Mutating a Minibinder Against a Hydrogenase Expression/Formation Protein

The target is a hydrogenase expression/formation protein from Pseudomonadota.

Target sequence: MNDYAAPNLDSLAALLERQALRHGIACVDAAGLDAFVAKGGDVLILLTEDPARSPETWDVAVILPEILKTCGRRLRAAALMPADSREVAARYGITRYPAQLFLRDGGYVGVLEGMLDWDAWGGAVARKLALPVGRAPSIGIPVRGPASDSACH

Starting binder sequence: MTEEEREERREEYLQEIKSKLDTVEDILDVLYNKPYPDDDDDADEYYTKKWIKFIKKLLEDIIELIEKLLK

The predicted pose of the binder on its target:
Amino acid sequence: MNDYAAPNLDSLAALLERQALRHGIACVDAAGLDAFVAKGGDVLILLTEDPARSPETWDVAVILPEILKTCGRRLRAAALMPADSREVAARYGITRYPAQLFLRDGGYVGVLEGMLDWDAWGGAVARKLALPVGRAPSIGIPVRGPASDSACH
Amino acid sequence: MTEEEREERREEYLQEIKSKLDTVEDILDVLYNKPYPDDDDDADEYYTKKWIKFIKKLLEDIIELIEKLLK
């Protein structure tokens, strides 16, 4: 037919593979994330959703390598496909996609949900990296969680 | 600075230029292969303009890196 194609899960998988090969943004599953984080340091974890429901997921995945370079610090990045992203997001009370989860030496630092302003994005990442390690939010703390009955996982 | 330090800095600039060009290529692939032809969706036009602005910034950064290499 033509070159037009709406983004979907297969094209997202191909994009994340390309970002891993070209820019070192590791594509991991939820179990592999633990090993990635265990190497220490500041990390940015891109949590994704089906691009048909979250077009911004695509934008963030494409631009992320440039954002990482603007931080002026060593910041390692990983990305997860939507199914694995939902598992990780539940650990941190994250409900909006895309999300950029920030960890330091395994401790929670912060999250950026649904970045929309590309001009301010590098500054937003830098501000998150300046935060101290905090306590990981339980279900419902930072987002005023959906229901109290979701606390058991 | 030593010749070794100068060569490392040159390599860093070249690697950064390469990475920015890879990103430009990815953005151009998005614009060429995945248009969003929803004629009632101002978001498609908005994102196209944002992508073009980002390409311009990447190219400006690349030119600046090349100028540093030429010094």

All structures and outcomes here are computational predictions, with no assay behind them.

The first mutant is K20M+E25D+V30Y. In the binder's first helix, K20 forms a salt bridge with target E66, E25 grazes target R22, and V30 rests on target W58. Predicted affinity decreases, and the starting design remains the parent, the best design so far and the basis for the next mutant. The model cannot place the mutant confidently. Lost charge pairing or crowding by tyrosine could be responsible.

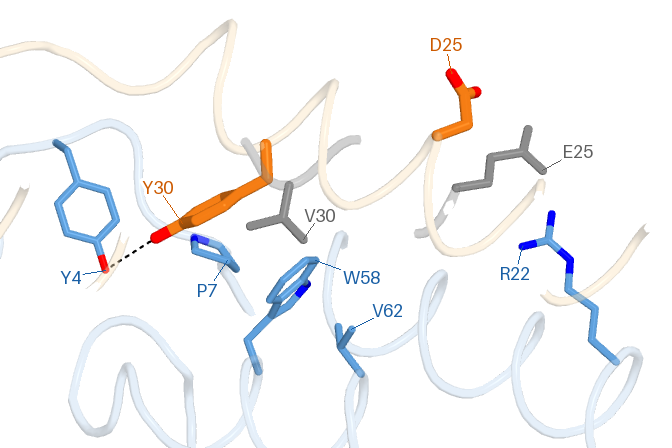
V30Y and E25D near target R22, W58 and V62, with old side chains gray, new ones orange and target residues blue. Throughout, dashed lines are the polar contacts of just the one model drawn; the text goes by what most predictions agree on, which may be fewer bonds.

In N33H+Y47H+W51H, the binder loses two light contacts, N33 with target residues 3 to 5 and Y47 with target E56 and D59, along with the packing of W51 on target D59, V62 and I63. The substitutions are predicted to be tolerated, and the parent stays. The binder shifts, and the histidines donate or accept hydrogen bonds: H33 with the backbone of target Y4 and A5, H47 with target E56, and H51 with target D59. These may offset the lost hydrophobic packing.

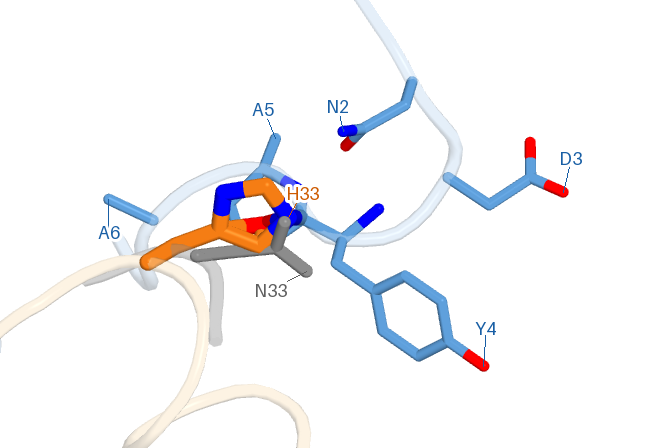
N33H beside target residues N2 to A6, with the old binder laid onto the new pose.

E16H+K20N+L58Y alters binder E16, at the fringe of target K69, and two partners of target E66: the salt-bridging K20 and, from the second helix, L58. This mutant is inferior by the score and is discarded. With no reliable pose, the contacts cannot show which mutation is at fault.

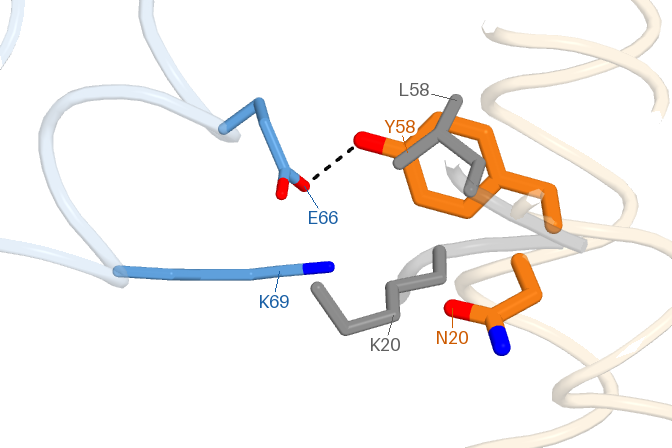
L58Y and K20N with target E66 and K69.

Y36Q+K50R+I52L involves residues that scarcely engage the target. Binder Y36, in the loop, and I52 have no persistent partner, while K50 brushes target D117 and W118. Predicted affinity is essentially unchanged, so the parent is retained. R50 only skims target residues 115 to 117, and Q36 and L52 stay free. Binder Y47 gains a hydrogen bond to target D59, apparently too little to matter.

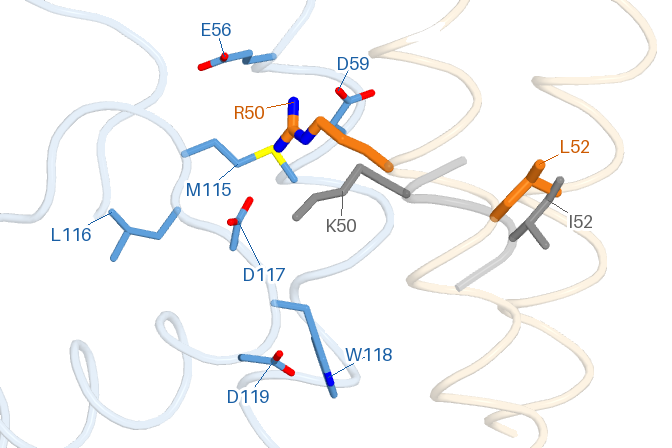
K50R and I52L near target E56, D59 and M115 to D119.

D26Y+K34F+K50Y introduces three aromatic rings. Binder D26 pairs with target R18 and R22 and touches V62, while K34 and K50 lie at the edges of target P7 and D117/W118, respectively. The exchange is predicted to be neutral and is not kept. Y26 packs against target L15, R18, W58 and V62, F34 against target A5, and Y50 against target I63, M115 and W118. Binder D22 takes over the salt bridge to target R18, which, with the added packing, may compensate for the missing acid.

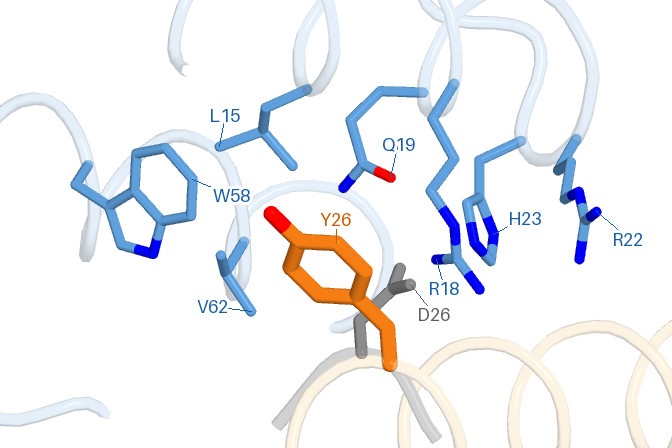
D26Y among target L15, R18, R22, W58 and V62.

D22S+P35V+K50Y changes binder D22, which lies against target R22, the unengaged loop residue P35, and the peripheral K50. The combination is predicted to impair binding and is dropped. No dependable pose emerges. Since K50Y was tolerated in other company, suspicion falls on the shortened reach toward target R22 or the loss of proline's rigidity.

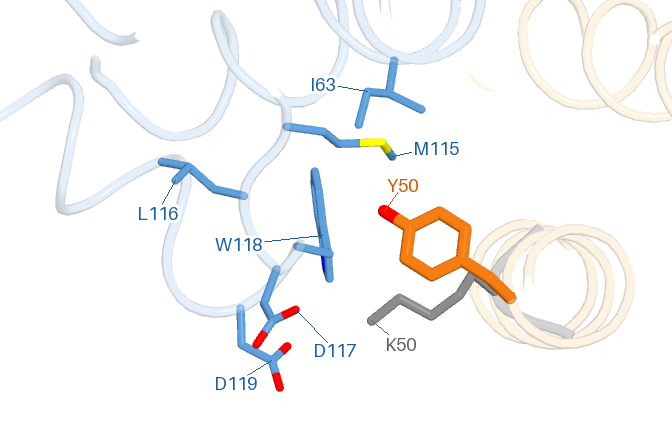
K50Y near target I63, M115 and W118.

K20S+D26E+W51M acts on three established contacts: binder K20 with target E66, D26 with target R18 and R22, and W51 with target D59, V62 and I63. Predicted affinity falls, leaving the parent in place. The binder's position becomes uncertain. Shrinking two contact residues at once may remove too much support, but no single mutation can be blamed.

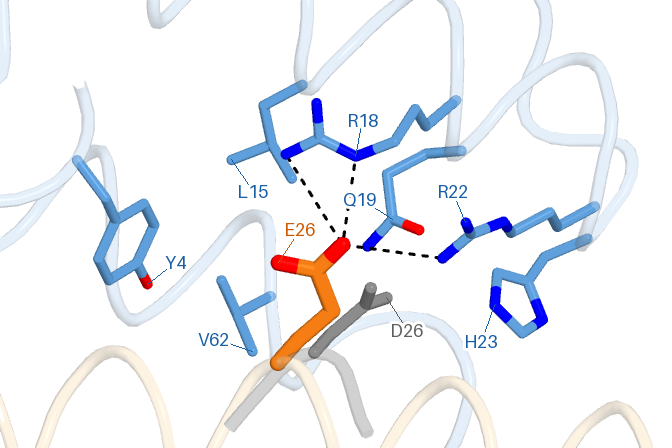
D26E near target R18, R22 and V62.

E25V+N33I places branched hydrophobic residues where binder E25 grazes target R22 and N33 grazes target residues 3 to 5. The score rates mutant and parent about equal, and the parent stands. V25 has no lasting contact, and I33 only skirts target residues 4 to 7. Neither seems buried enough to profit from being hydrophobic.

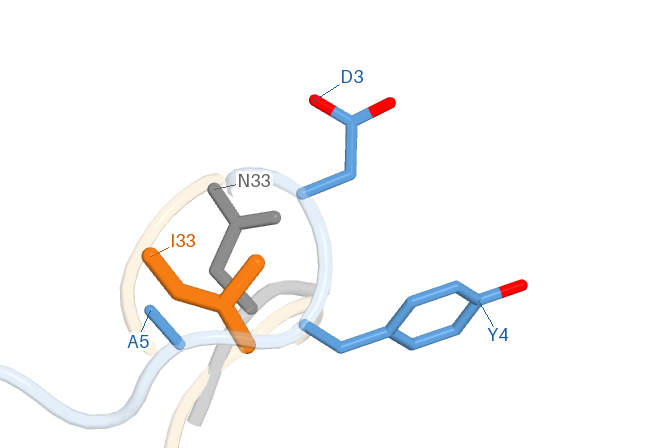
N33I beside target D3, Y4 and A5, with the old binder laid onto the new pose.

In E16V+E25R+K34F, the original binder residues make only glancing contacts, with target K69, R22 and P7 respectively. The mutations are predicted to be tolerated but are not adopted. V16 loses touch with the target, and F34 settles against target A5, A6 and W58. R25 brings a positive charge near target R22, possibly cancelling any gain from the ring.

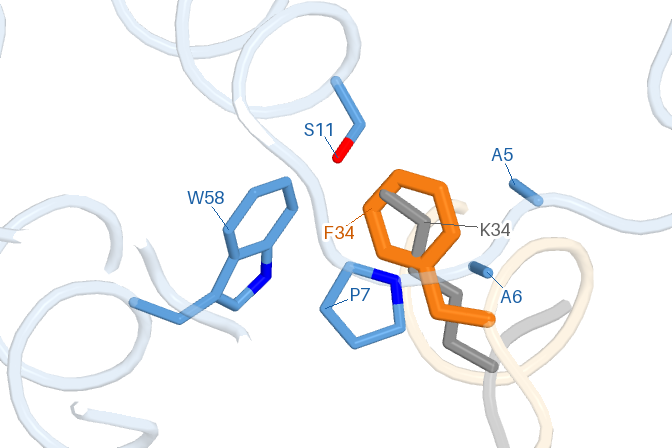
K34F with target A5, A6, P7 and W58.

E25R+P37V+Y47F again replaces binder E25 beside target R22, together with the free loop residue P37 and Y47, which lightly touches target E56 and D59. Predicted affinity holds steady, and so does the parent. F47 leans on target D59, and V37 finds no partner. R25 again sits near target R22 without an evident penalty, suggesting that this position matters little.

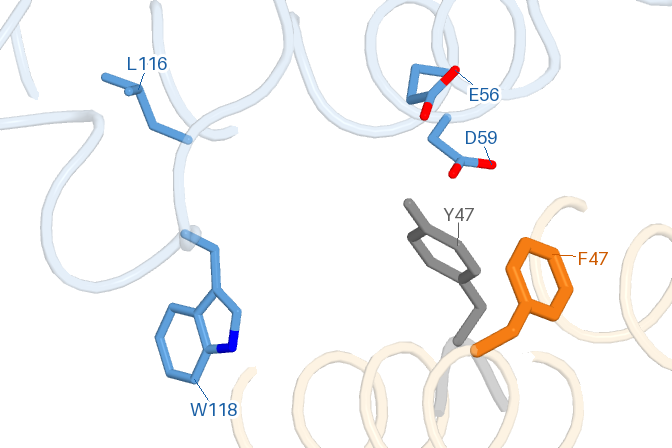
Y47F near target E56, D59 and W118.

K20S+D26E+Y47K revisits binder K20, paired with target E66, and D26, paired with target R18 and R22, and adds a change at Y47, on the margin of target E56 and D59. Predicted affinity increases greatly, and this mutant becomes the parent. S20 hydrogen bonds to target K69, E26 keeps both salt bridges and the contact with target V62, and binder Y36 meets target P55. K47 has no stable partner, though its charge may suit the acidic surface nearby. The first two mutations fared poorly alongside W51M, so their value evidently depends on the residues at 47 and 51.

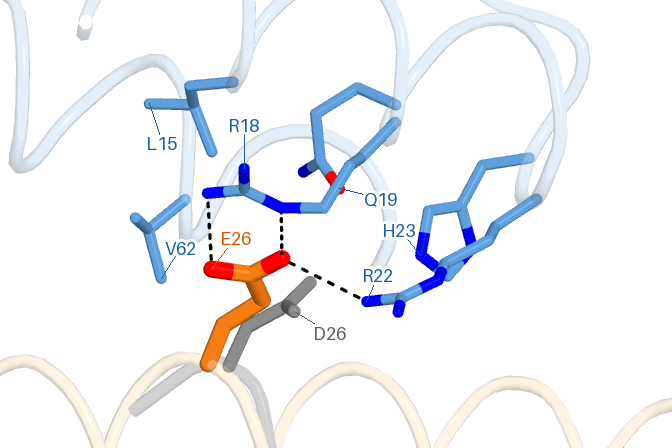
D26E with target L15, R18, R22 and V62.

In this parent, binder N33 packs against target Y4, and W51 spans target D59, V62, I63 and W118. The mutant N33Y+W51M is predicted to be damaging and is set aside. Y33 keeps the contact with target Y4, but M51 retains only target D59 and W118. Uncovering the hydrophobic V62 and I63 plausibly costs more than is recovered by a new salt bridge from binder K47 to target D59.

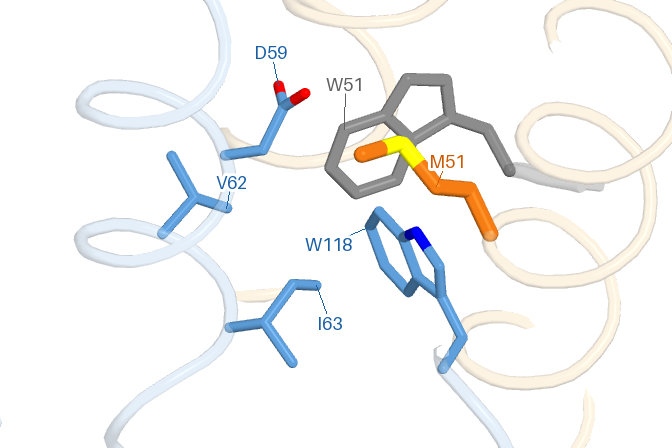
W51M with target D59, V62, I63 and W118.

E16A+E26K+Y32K alters binder E16, marginally near target K69, E26, the partner of target R18 and R22, and Y32, which has no regular contact. Predicted affinity decreases sharply, and the parent is unchanged. No pose is trustworthy, but charge reversal is the likely cause, since K26 would face two arginines that previously attracted the binder.

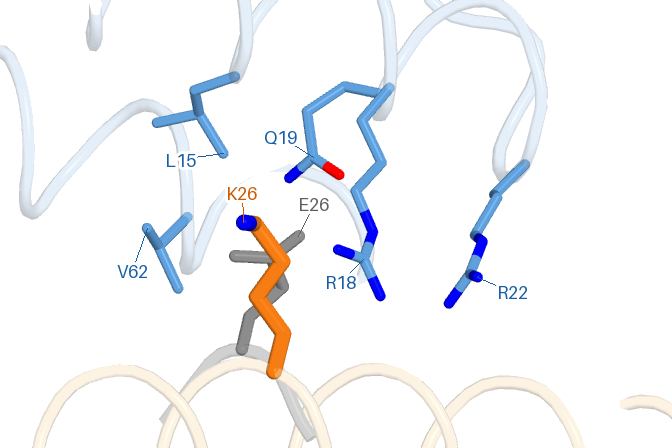
E26K near target R18, R22 and V62.

D22Y+L58I changes one residue in each binder helix: D22 lies on target R22, and L58 on target E66. The pair is predicted to improve binding and is carried forward. Both contacts persist, and binder S20 adds a hydrogen bond to target E66. A tyrosine ring offers arginine a broad face for stacking, which may help, although its effect cannot be separated from that of I58.

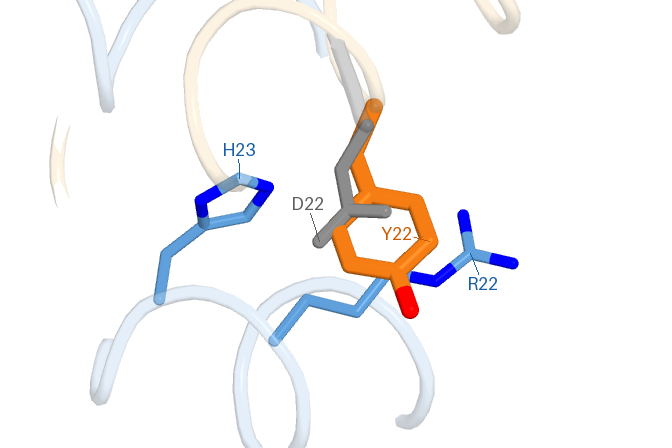
D22Y beside target R22 and H23.

Next comes T23S+K50R+D61R. Binder T23 packs against target E66, K50 pairs with target D117 and touches W118, and D61 sits close to the like charge of target E66. The mutant is superior by the score and becomes the parent. S23 hydrogen bonds to target E66, R50 pairs with target D59 and contacts M115, and R61 lies along target K69. Binder F54 leaves target E66 and gains M115 and D117. Relief of repulsion and the new hydrogen bond are both plausible contributors. K50R was part of a neutral mutant earlier and may not drive the gain.

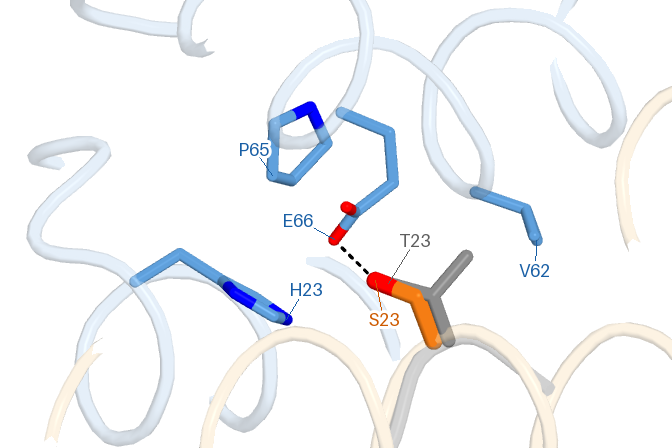
T23S with target H23, V62, P65 and E66.

Y22V+Y46D removes two binder tyrosines, Y22 on target R22 and Y46, which hydrogen bonds to target D117. It is predicted to be severely damaging and is rejected. V22 still reaches target R22, but D46 makes no sustained contact, and binder E26 loses target R18 and V62. An acid may be unwelcome near target D117, and the smaller valine may seat the first helix less well.

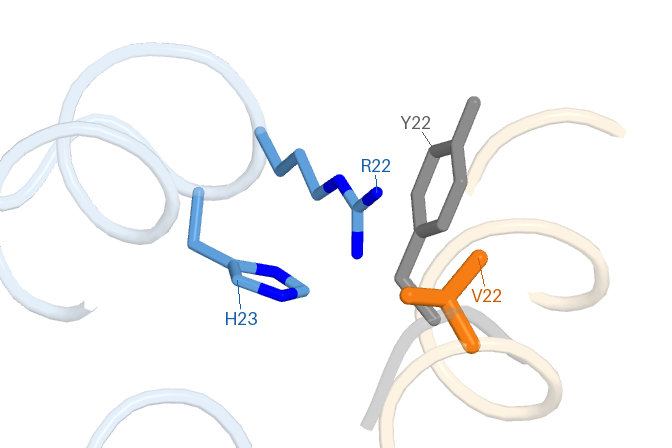
Y22V beside target R22 and H23.

S19D+E26Q+Y36F touches three polar sites of the binder. S19 hydrogen bonds to target H23 and K69, and E26 pairs with target R18 and R22. Y36 now packs on target P7, P55 and D59, hydrogen bonding to D59 and the P55 backbone. Predicted affinity drops steeply, so the parent is kept. D19 and Q26 make only faint contacts, and F36 disengages. Amide cannot replace carboxylate in a salt bridge, and phenylalanine lacks the hydroxyl, so the loss probably reflects several broken polar links.

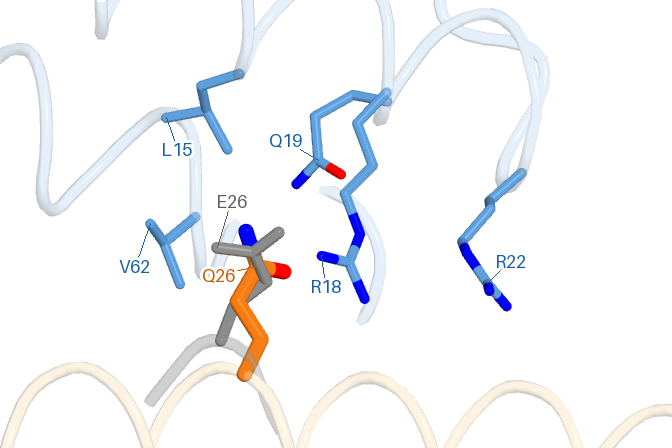
E26Q with target L15, R18, R22 and V62.

In V30I+Y32L+W51M, binder V30 only just reaches target W58, Y32 rests on target M1, and W51 covers target D59, V62, I63 and M115. The combination is predicted to be advantageous and becomes the parent. I30 packs against target W58, D59 and V62, M51 against target D59 and I63, and L32 is free. Binder I27 also meets target I63, and R50 pairs with target E56. W51M appeared in two inferior mutants, but here the larger I30 may fill space that tryptophan vacates, keeping target V62 covered.

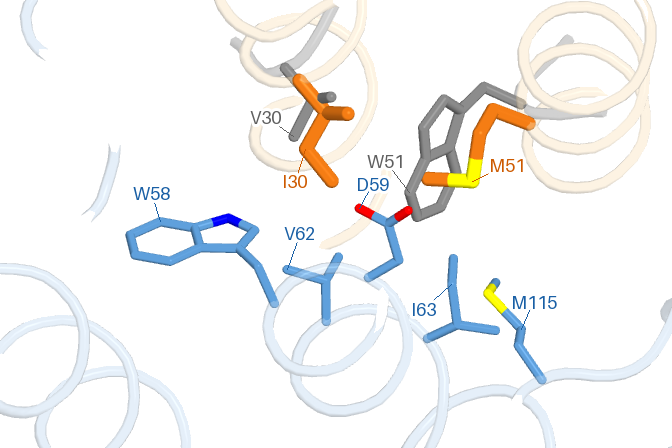
W51M and V30I with target W58, D59, V62, I63 and M115.

E16D+K34M+Y46K changes binder E16, now packed against target K69, K34, which brushes target Y4, and Y46, hydrogen bonded to target D117. The mutant is far inferior by the score and is not retained. D16 hardly reaches target K69, and M34 and K46 have no consistent partners. Binder F54 loses target D117 and W121, and Y36 loses its hydrogen bond to target D59. Both mutants that replace Y46, with opposite charges, fare very poorly, suggesting that the tyrosine itself matters, although neither isolates it.

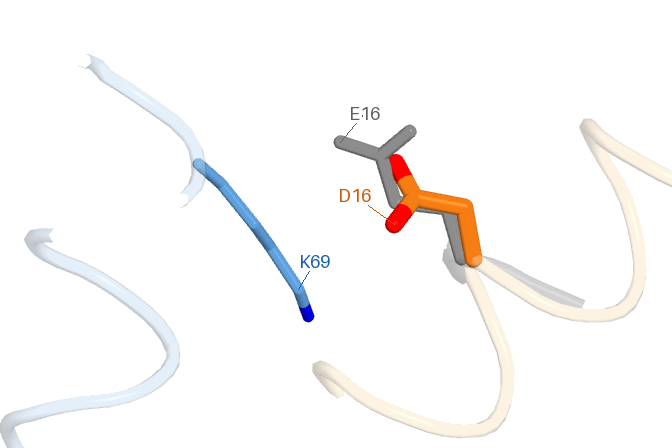
E16D beside target K69.

The best design overall is the one produced by V30I+Y32L+W51M, which also carries K20S+D26E+Y47K, D22Y+L58I and T23S+K50R+D61R. Its predicted affinity is far above that of the starting design, and its interface is modelled with confidence.

Final binder sequence: MTEEEREERREEYLQEIKSSLYSVEEILDILLNKPYPDDDDDADEYKTKRMIKFIKKILERIIELIEKLLK

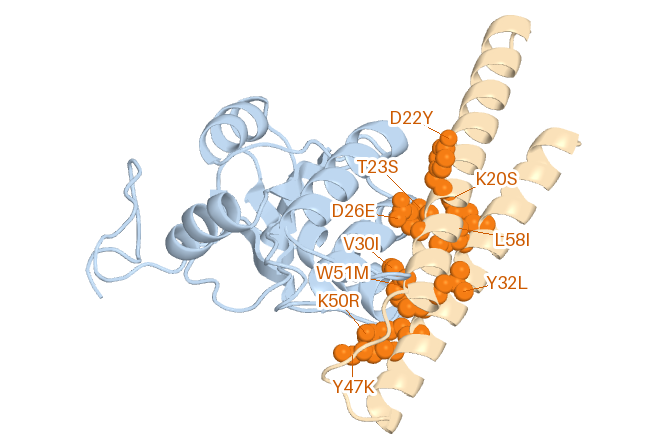
The whole final complex, with the target pale blue, the binder pale orange and side chains that differ from the start as orange spheres.

The predictions favor a hydrophobic center ringed by matched polar groups. Binder I27, I30 and M51 together cover target W58, V62 and I63, while the aromatic F54 spans target I63, M115, W118 and W121, with I58 beside it on W118. Target R18 and R22 are best served by glutamate at binder position 26, with tyrosine at 22 lying on R22. Near target H23, E66 and K69, the favored residues are small hydrogen-bonding serines at binder positions 19, 20 and 23, with arginine in place of the acid at 61. The target's other acids take hydroxyls or positive charges: binder Y36 meets D59, Y46 meets D117, R50 meets E56, and K57 meets D119.

The predictions argue against a positive charge at binder position 26, against removing the hydroxyls at 36 and 46 once they are engaged, and against shrinking W51 without a neighbor to cover target V62. Hydrophobic substitutions at the peripheral binder positions 25, 33 and 34 bring no evident gain. Because every mutant combines several mutations, these preferences are inferences, and each depends on the residues around it.